Biochemist: The target is a DUF3791 domain-containing protein from bacteria, and the sequence may be only one domain of it. The binder is a nanobody of 118 residues, numbered sequentially along the chain shown.
Target sequence: MDKKILEFITFTIGSIANSVHKSPSEIYKILKQTNIIDGYLVPAYDVLHTFSRQYLVNDIIEFLEEKGVKLC
Starting nanobody: QVQLVESGGGLVQAGGSLRLSCVVSGSVSSNYIMGWYRQAPGKQRELVAAITRRGVIVYVDSVKGRFTISKDNAKKTVYLQMNSLKPEDTADYFCNLLELGYRPRTVWGQGTQVTVSS

In silico complex, binder last:
């Protein structure tokens, strides 16, 4: 995996974890199980890395809700 | 079985305009991103513009205010309106579709050449 993409995934996990007050480990498991890491963050890196932190976090929370997963 | 066919490229003088079209054929999931990339000779392919699944539009800084991406869902067509063209916009332009989901898939068109003369 490209180093830039890995850094982006790590940044995204941390940003969500801070926003919803959960551990990064818990967020990683959720994003992996719902295929957001491999099916969204990795393949759409060229577009998604241009988003602001707040927009990216909100986009993924909404995507999780579409998949039936709610973060507190 | 998803295919992208670009058209509308050509030779144009600086300051001119062109409209690229990308027709999508085949079955596409509702969760995708479409965009335009370009590649000048000897350079890496770069993003020009994209439309995300939520309908958010992204442009690279060098084309903001000059290029407009749009979509016609009924015709399954994505457009790139290129105004105020410059010689540095000369490149091969590629339509891109990124299918998102369990098995993400990238589809590229064959490209359409845009040449901007001074």
């Amino acid at each position: 995996m490209d180093k830039k993409i890995l850094e982006f995934i790590t940044f995204t996990i941390g940003s969500i974890a801070n926003s919803v007050h959960k551990s990064p480990s818990e967020i990683y498991k959720i994003l992996k199980q719902t295929n957001i890491i491999d099916g969204y963050l990795v393949p759409a890196y060229d577009v998604l890395h241009t988003f602001s932190r707040q927009y990216l976090v909100n986009d993924i929370i909404e995507f999780l809700e579409e998949k039936g997963v709610k973060l507190c | 079985q998803v295919q992208l066919v670009e058209s509308g490229g050509g030779l144009v003088q600086a300051g001119g305009s062109l409209r690229l079209s990308c027709v999508v054929s085949g079955s596409v999931s509702s969760n995708y991103i479409m965009g335009w990339y370009r590649q000048a000779p000897g350079k890496q392919r770069e993003l020009v513009a994209a439309i995300t699944r939520r309908g958010v539009i992204v442009y690279v800084d060098s084309v903001k205010g000059r290029f407009t991406i749009s979509k016609d869902n009924a015709k399954k067509t994505v457009y790139l309106q290129m105004n105020s063209l410059k010689p540095e916009d000369t490149a091969d332009y590629f339509c891109n579709l990124l299918e998102l989901g369990y098995r993400p898939r990238t589809v590229w068109g064959q490209g359409t050449q845009v040449t901007v003369s001074s």
What does the site look like?

Structural biologist: It is mostly helical. The target offers nonpolar and aromatic side chains (Y40, V47, F51, Y55, F63), a group of acids (D59, E62, E66), a separate acid at D46, and a loop stretch with N35, P43 and A44. In the starting model, the nanobody's CDR2 arginines R53 and R54 face the acids, while CDR3 lies along N35, G39, Y40, P43 and A44. Everything here, structures and binding effects alike, is computed; no laboratory measurement went into it.

Biochemist: Begin in CDR3, where the nanobody's Y102 rests against the target's N35. What does Y102→S do?

Structural biologist: It is predicted to be tolerated, ranking about level with the start, which stays the current lead. Y102 packs on N35 and also hydrogen-bonds to it through its backbone. S102 gives up the packing but keeps the backbone bond, which may be why so little changes.

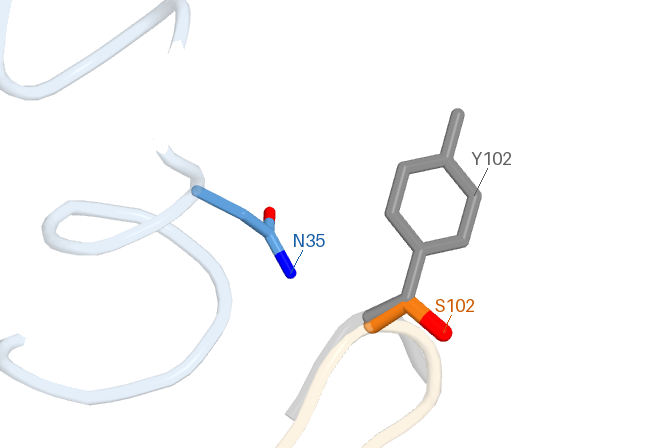
Y102→S in close-up, with the old side chain in gray, the new one in orange and the target's N35 in blue. Dashes in these pictures mark polar contacts in a single prediction; the text counts only contacts that most of the models share.

Biochemist: Two residues earlier, L100 packs on the target's Y40. How does L100→N fare?

Structural biologist: This candidate ranks worse, so the lead is unchanged. L100 sets a nonpolar side chain against an aromatic ring. Asparagine is polar and probably a poorer partner there, but the model places N100 without confidence, so its contacts can't be read.

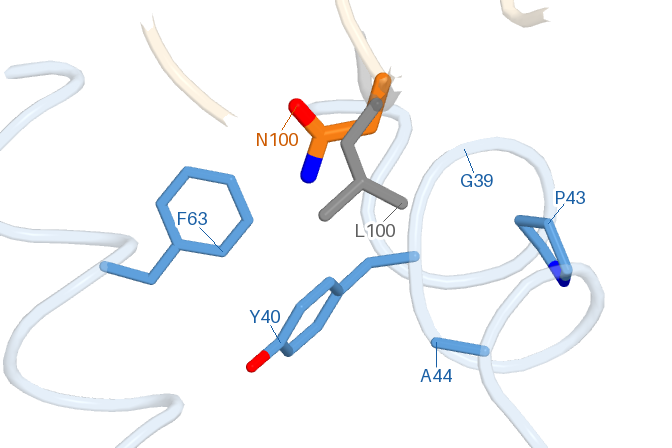
L100→N, laid onto the earlier design's pose, with the target's G39, Y40, P43, A44 and F63.

Biochemist: Now CDR2. I57 has no steady contact with the target. What about I57→L?

Structural biologist: It comes out far ahead in the prediction and becomes the current lead. The contacts don't explain the size of that gain: L57 doesn't touch the target steadily either. Nearby, R53 now packs on the target's Y40, while V56 loses its packing on Y55. An indirect effect on the shape of the loop is possible, but that is a guess.

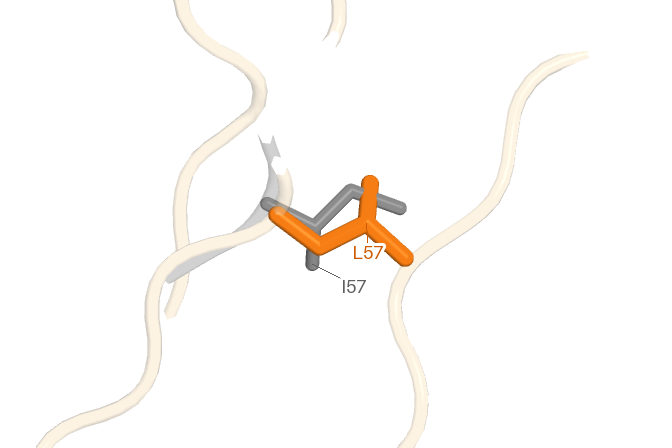
I57→L in close-up; no target residue is near enough to be drawn.

Biochemist: Next, three mutations together. R54→F replaces an arginine that pairs with the target's D59, E62 and E66; V56→H sits beside Y55; and P104→E replaces a CDR3 proline resting on G39 and P43.

Structural biologist: The trio ranks far worse, and the lead stays. F54 still packs on E62 and E66 but has no charge to offer them, a plausible part of the loss. H56 actually gains packing on F51 and Y55. E104 hydrogen-bonds to N35, yet the backbone bonds from G101 and Y102 to that same residue disappear. With three changes at once, the blame can't be divided.

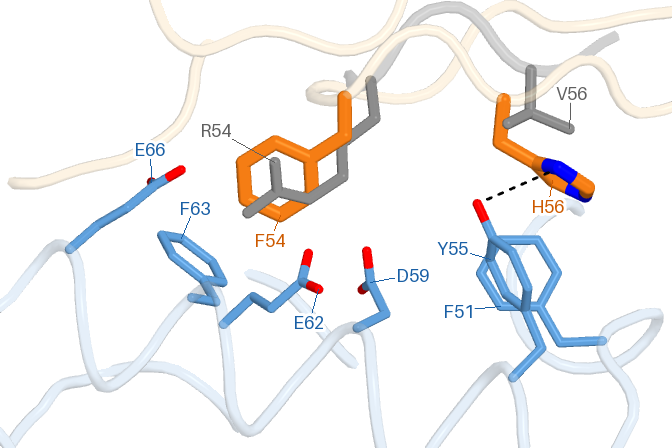
R54→F and V56→H in close-up, with the target's F51, Y55, D59, E62, F63 and E66.

Biochemist: Another trio: R54→W at the acids, L100→D at the target's Y40, and Y102→L at N35.

Structural biologist: Predicted to be strongly damaging, so the lead holds. None of the three new side chains is placed with confidence, so there are no new contacts to interpret. On chemistry alone, W54 removes a positive charge facing acids, and D100 puts a charge where a nonpolar side chain had packed. Either could contribute; the candidate doesn't separate them.

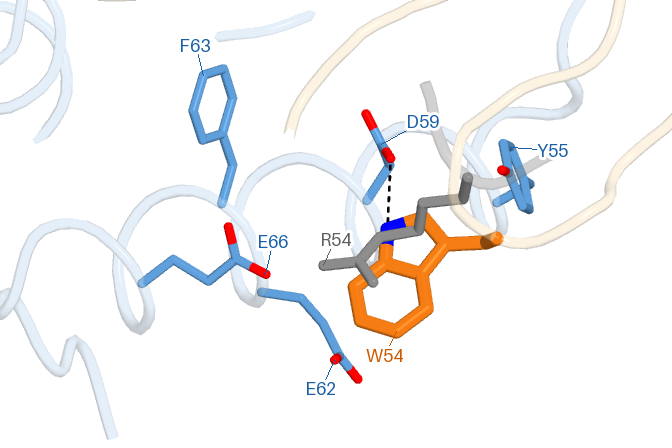
R54→W in close-up, with the target's Y55, D59, E62, F63 and E66.

Biochemist: L98, also in CDR3, packs on the target's P43 and A44. What happens with L98→D alone?

Structural biologist: It underperforms badly in silico, and the lead is kept. D98 makes only marginal contact with P43 and A44, and the neighbours suffer too: L47 loses its packing on D46, and P104 its packing on P43. A new backbone bond between G101 and G39 doesn't make up for it. The likely reason is that a charged side chain suits this nonpolar patch poorly.

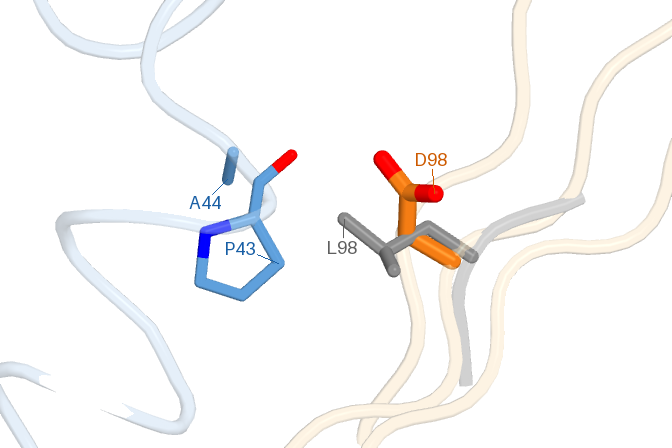
L98→D in close-up, with the target's P43 and A44.

Biochemist: G101 hydrogen-bonds to N35 through its backbone. Does G101→D matter?

Structural biologist: Hardly: it ranks about the same, and the lead doesn't change. That is a little surprising, because the backbone bond goes, along with Y102's packing on N35 and P104's packing on P43. The prediction evidently doesn't lean heavily on those contacts, though the model doesn't show what offsets them.

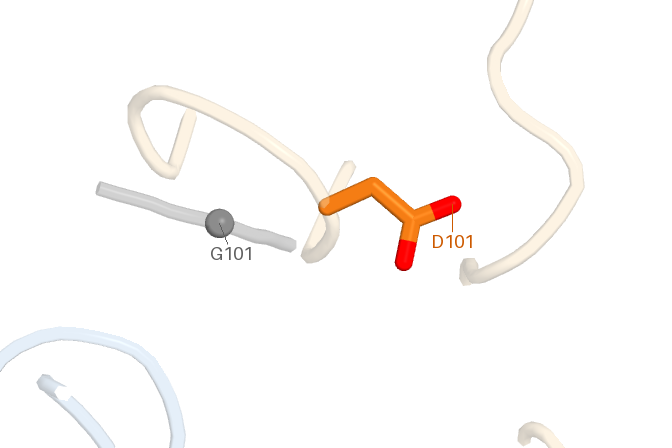
G101→D in close-up; no target residue is near enough to be drawn.

Biochemist: Back to CDR2, where V56 makes only slight contact with the target's Y55. Try V56→K.

Structural biologist: This one ranks better and is the new lead. K56 packs on both F51 and Y55, and A50 now packs on V47. The longer side chain probably covers more of the target's surface than valine could. No salt bridge is seen, so the gain shouldn't be credited to one.

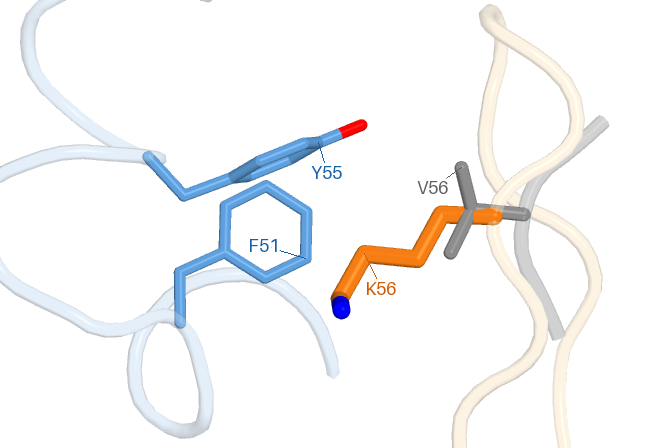
V56→K in close-up, with the target's F51 and Y55.

Biochemist: Then three larger side chains on that lead: A50→V beside the target's V47, K56→W beside F51 and Y55, and L100→F beside Y40.

Structural biologist: The combination falls far behind in the prediction, and K56 stays in the lead. Contacts are not scarce: V50 still packs on V47, W56 on Y55, and F100 on Y40 and F63. What goes is framework contact, namely Y37's hydrogen bond and packing on D46 and L47's packing on V47. Perhaps the added bulk disturbs the fit, but no single mutation can be singled out.

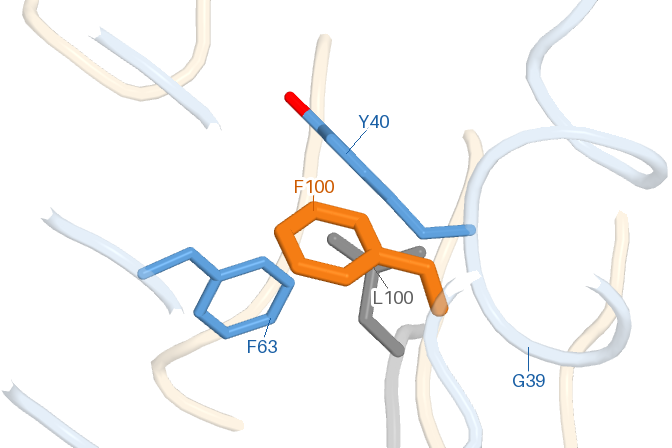
L100→F in close-up, with the target's G39, Y40 and F63.

Biochemist: Another set of three: I33→Y in CDR1, which lies near the target's Y40, A44 and V47; L100→R at Y40; and Y102→H at N35.

Structural biologist: Far worse again, so nothing is carried forward. On paper it looks rich: Y33 hydrogen-bonds to Y40 and D59, and R100 forms salt bridges with D59 and E66. But the whole pose shifts. R53 trades its salt bridge with D59 for one with E62 and leaves Y40, and H102 loses the backbone bond to N35. New polar contacts evidently don't guarantee a better prediction, and the set doesn't reveal which change costs most.

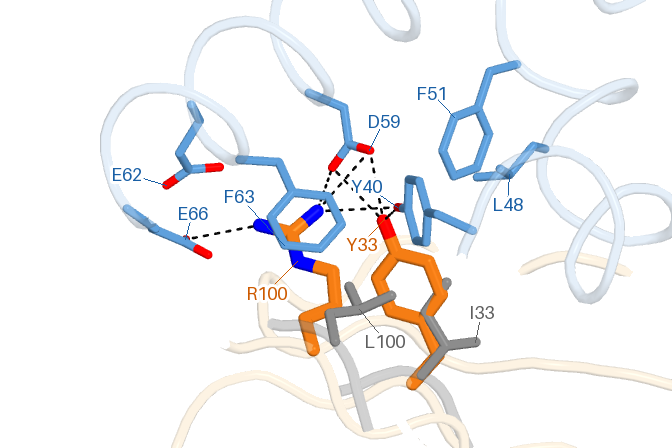
I33→Y and L100→R, with the old binder laid onto the new pose and the target's Y40, L48, F51, D59, E62, F63 and E66.

Biochemist: V58, at the end of CDR2, packs on the target's T50. What does V58→R do?

Structural biologist: It is predicted to be severely damaging, and the lead remains. R58 makes local contacts, with hydrogen bonds to T50's side chain and backbone and packing on T50 and F51. Elsewhere, Y37 loses its bond to D46, and R53 loses both its packing on Y40 and its bond to D59's backbone. A long, charged side chain is probably too large to fit here without disturbing its neighbours.

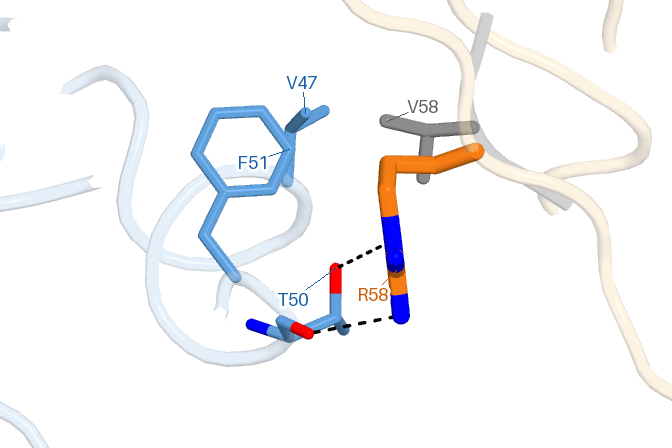
V58→R in close-up, with the target's V47, T50 and F51.

Biochemist: Three more together: T52→A, where the threonine packs on the target's F51; R54→K at the acids; and T106→S, far along CDR3 with no steady contact.

Structural biologist: Together they outperform the lead in silico and replace it. K54 keeps the positive charge but pairs with E66 instead of D59 and E62. A52 contacts F51 less than T52 did, while V58 picks up packing on V47 and F51. Y102's backbone bond to N35 is lost. Retained charge at 54 and a smaller residue at 52 are both compatible with the gain, but credit belongs to the set.

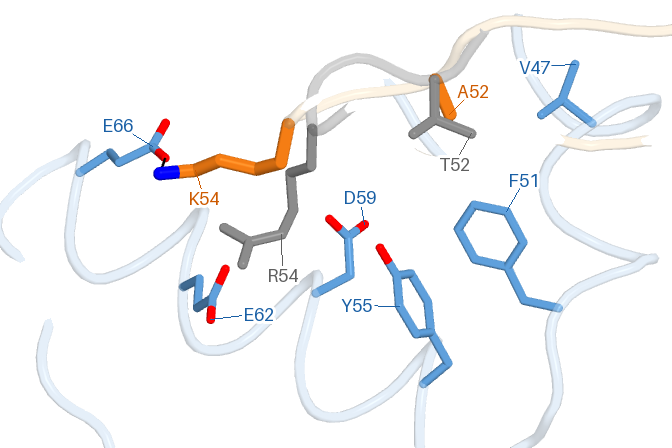
T52→A and R54→K in close-up, with the target's V47, F51, Y55, D59, E62 and E66.

Biochemist: R53 now packs on the target's Y40 and F63 and pairs with D59 and E66. What if it becomes aromatic, R53→F?

Structural biologist: It comes out behind in the prediction, and R53 stays. F53 keeps the packing on Y40 and F63 but loses both salt bridges and the hydrogen bond to D59's backbone. Since the packing survives, the lost charge and polar contacts are the likeliest reason.

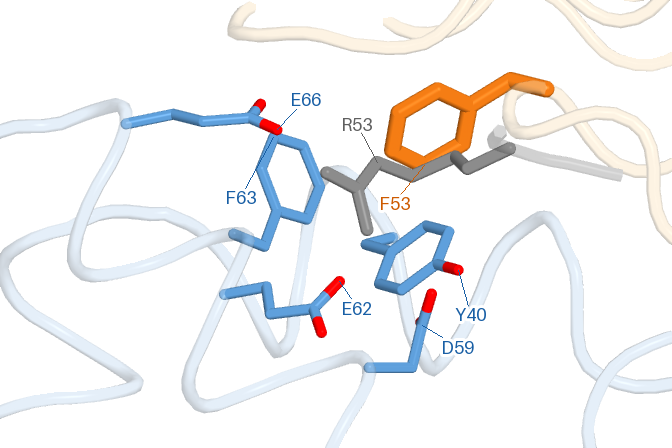
R53→F in close-up, with the target's Y40, D59, E62, F63 and E66.

Biochemist: In CDR1, S29 has no steady contact. Does S29→A register?

Structural biologist: No, it ranks level with the lead, which is kept. Neither side chain reaches the target steadily, so a neutral result is unsurprising.

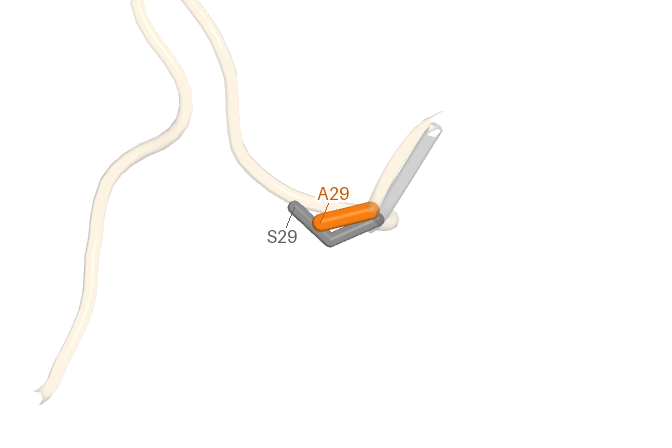
S29→A in close-up; no target residue is near enough to be drawn.

Biochemist: Back to position 102, with Y102→D beside the target's N35.

Structural biologist: Also predicted to be tolerated, with no change of lead. The tyrosine's packing on N35 gives way to a backbone hydrogen bond to the same residue. One modest contact replaces another, which may account for the even result.

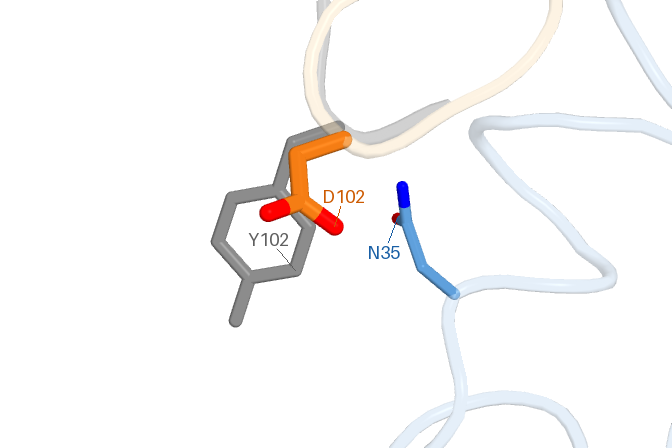
Y102→D in close-up, with the target's N35.

Biochemist: And M34→E, in CDR1, again without steady contact?

Structural biologist: About the same rank, so the lead stands. E34 doesn't reach the target steadily either, and the contacts offer nothing further to explain.

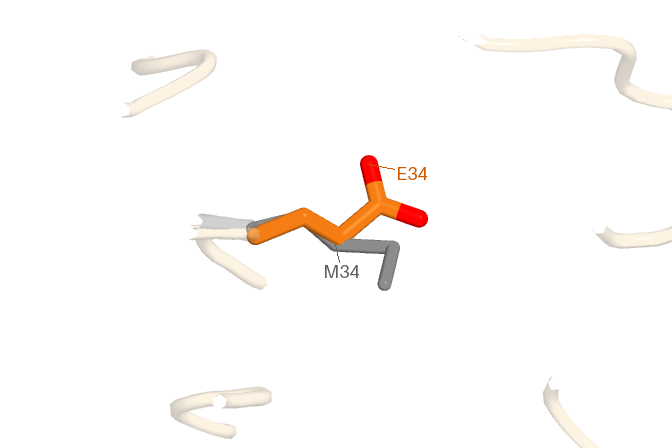
M34→E in close-up; no target residue is near enough to be drawn.

Biochemist: So which design finishes as the overall best?

Structural biologist: The one carrying I57→L, V56→K, T52→A, R54→K and T106→S. It ranks far better than the start, and its interface is modelled with confidence.
Final nanobody: QVQLVESGGGLVQAGGSLRLSCVVSGSVSSNYIMGWYRQAPGKQRELVAAIARKGKLVYVDSVKGRFTISKDNAKKTVYLQMNSLKPEDTADYFCNLLELGYRPRSVWGQGTQVTVSS

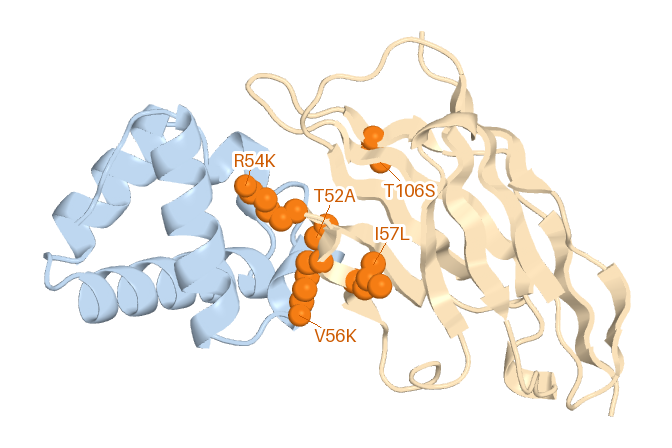
The whole final complex, with the target in pale blue, the binder in pale orange, and the side chains that differ from the start as orange spheres.

Biochemist: What, then, does this target want from a binder?

Structural biologist: The predictions favor positive charge in CDR2 facing the target's acids. R53 should stay arginine: phenylalanine keeps the packing there yet ranks worse. At 54, lysine sits in a winning set, while phenylalanine and tryptophan appear only in losing ones, so the case for charge is suggestive, not isolated.

Biochemist: And the nonpolar contacts?

Structural biologist: Keep L98 against P43 and A44, since aspartate there is strongly disfavored. Keep L100 against Y40: asparagine alone ranks worse, and aspartate, phenylalanine and arginine all appear in losing sets. Keep V58 small and nonpolar near V47, T50 and F51, and avoid arginine. At 56, lysine beats valine beside F51 and Y55; histidine and tryptophan were seen only in losing combinations.

Biochemist: Where is there freedom?

Structural biologist: Position 102 accepts serine or aspartate, and 101 accepts aspartate, so the contacts around N35 seem adaptable. Positions 29 and 34 look neutral to the changes tried. Leucine at 57 is strongly favored for reasons the contacts don't show, a reminder that a residue away from the target can still matter. Be wary, too, of adding bulk or new polar contacts if the framework's hold on D46 and V47, or R53's place among the acids, is disturbed.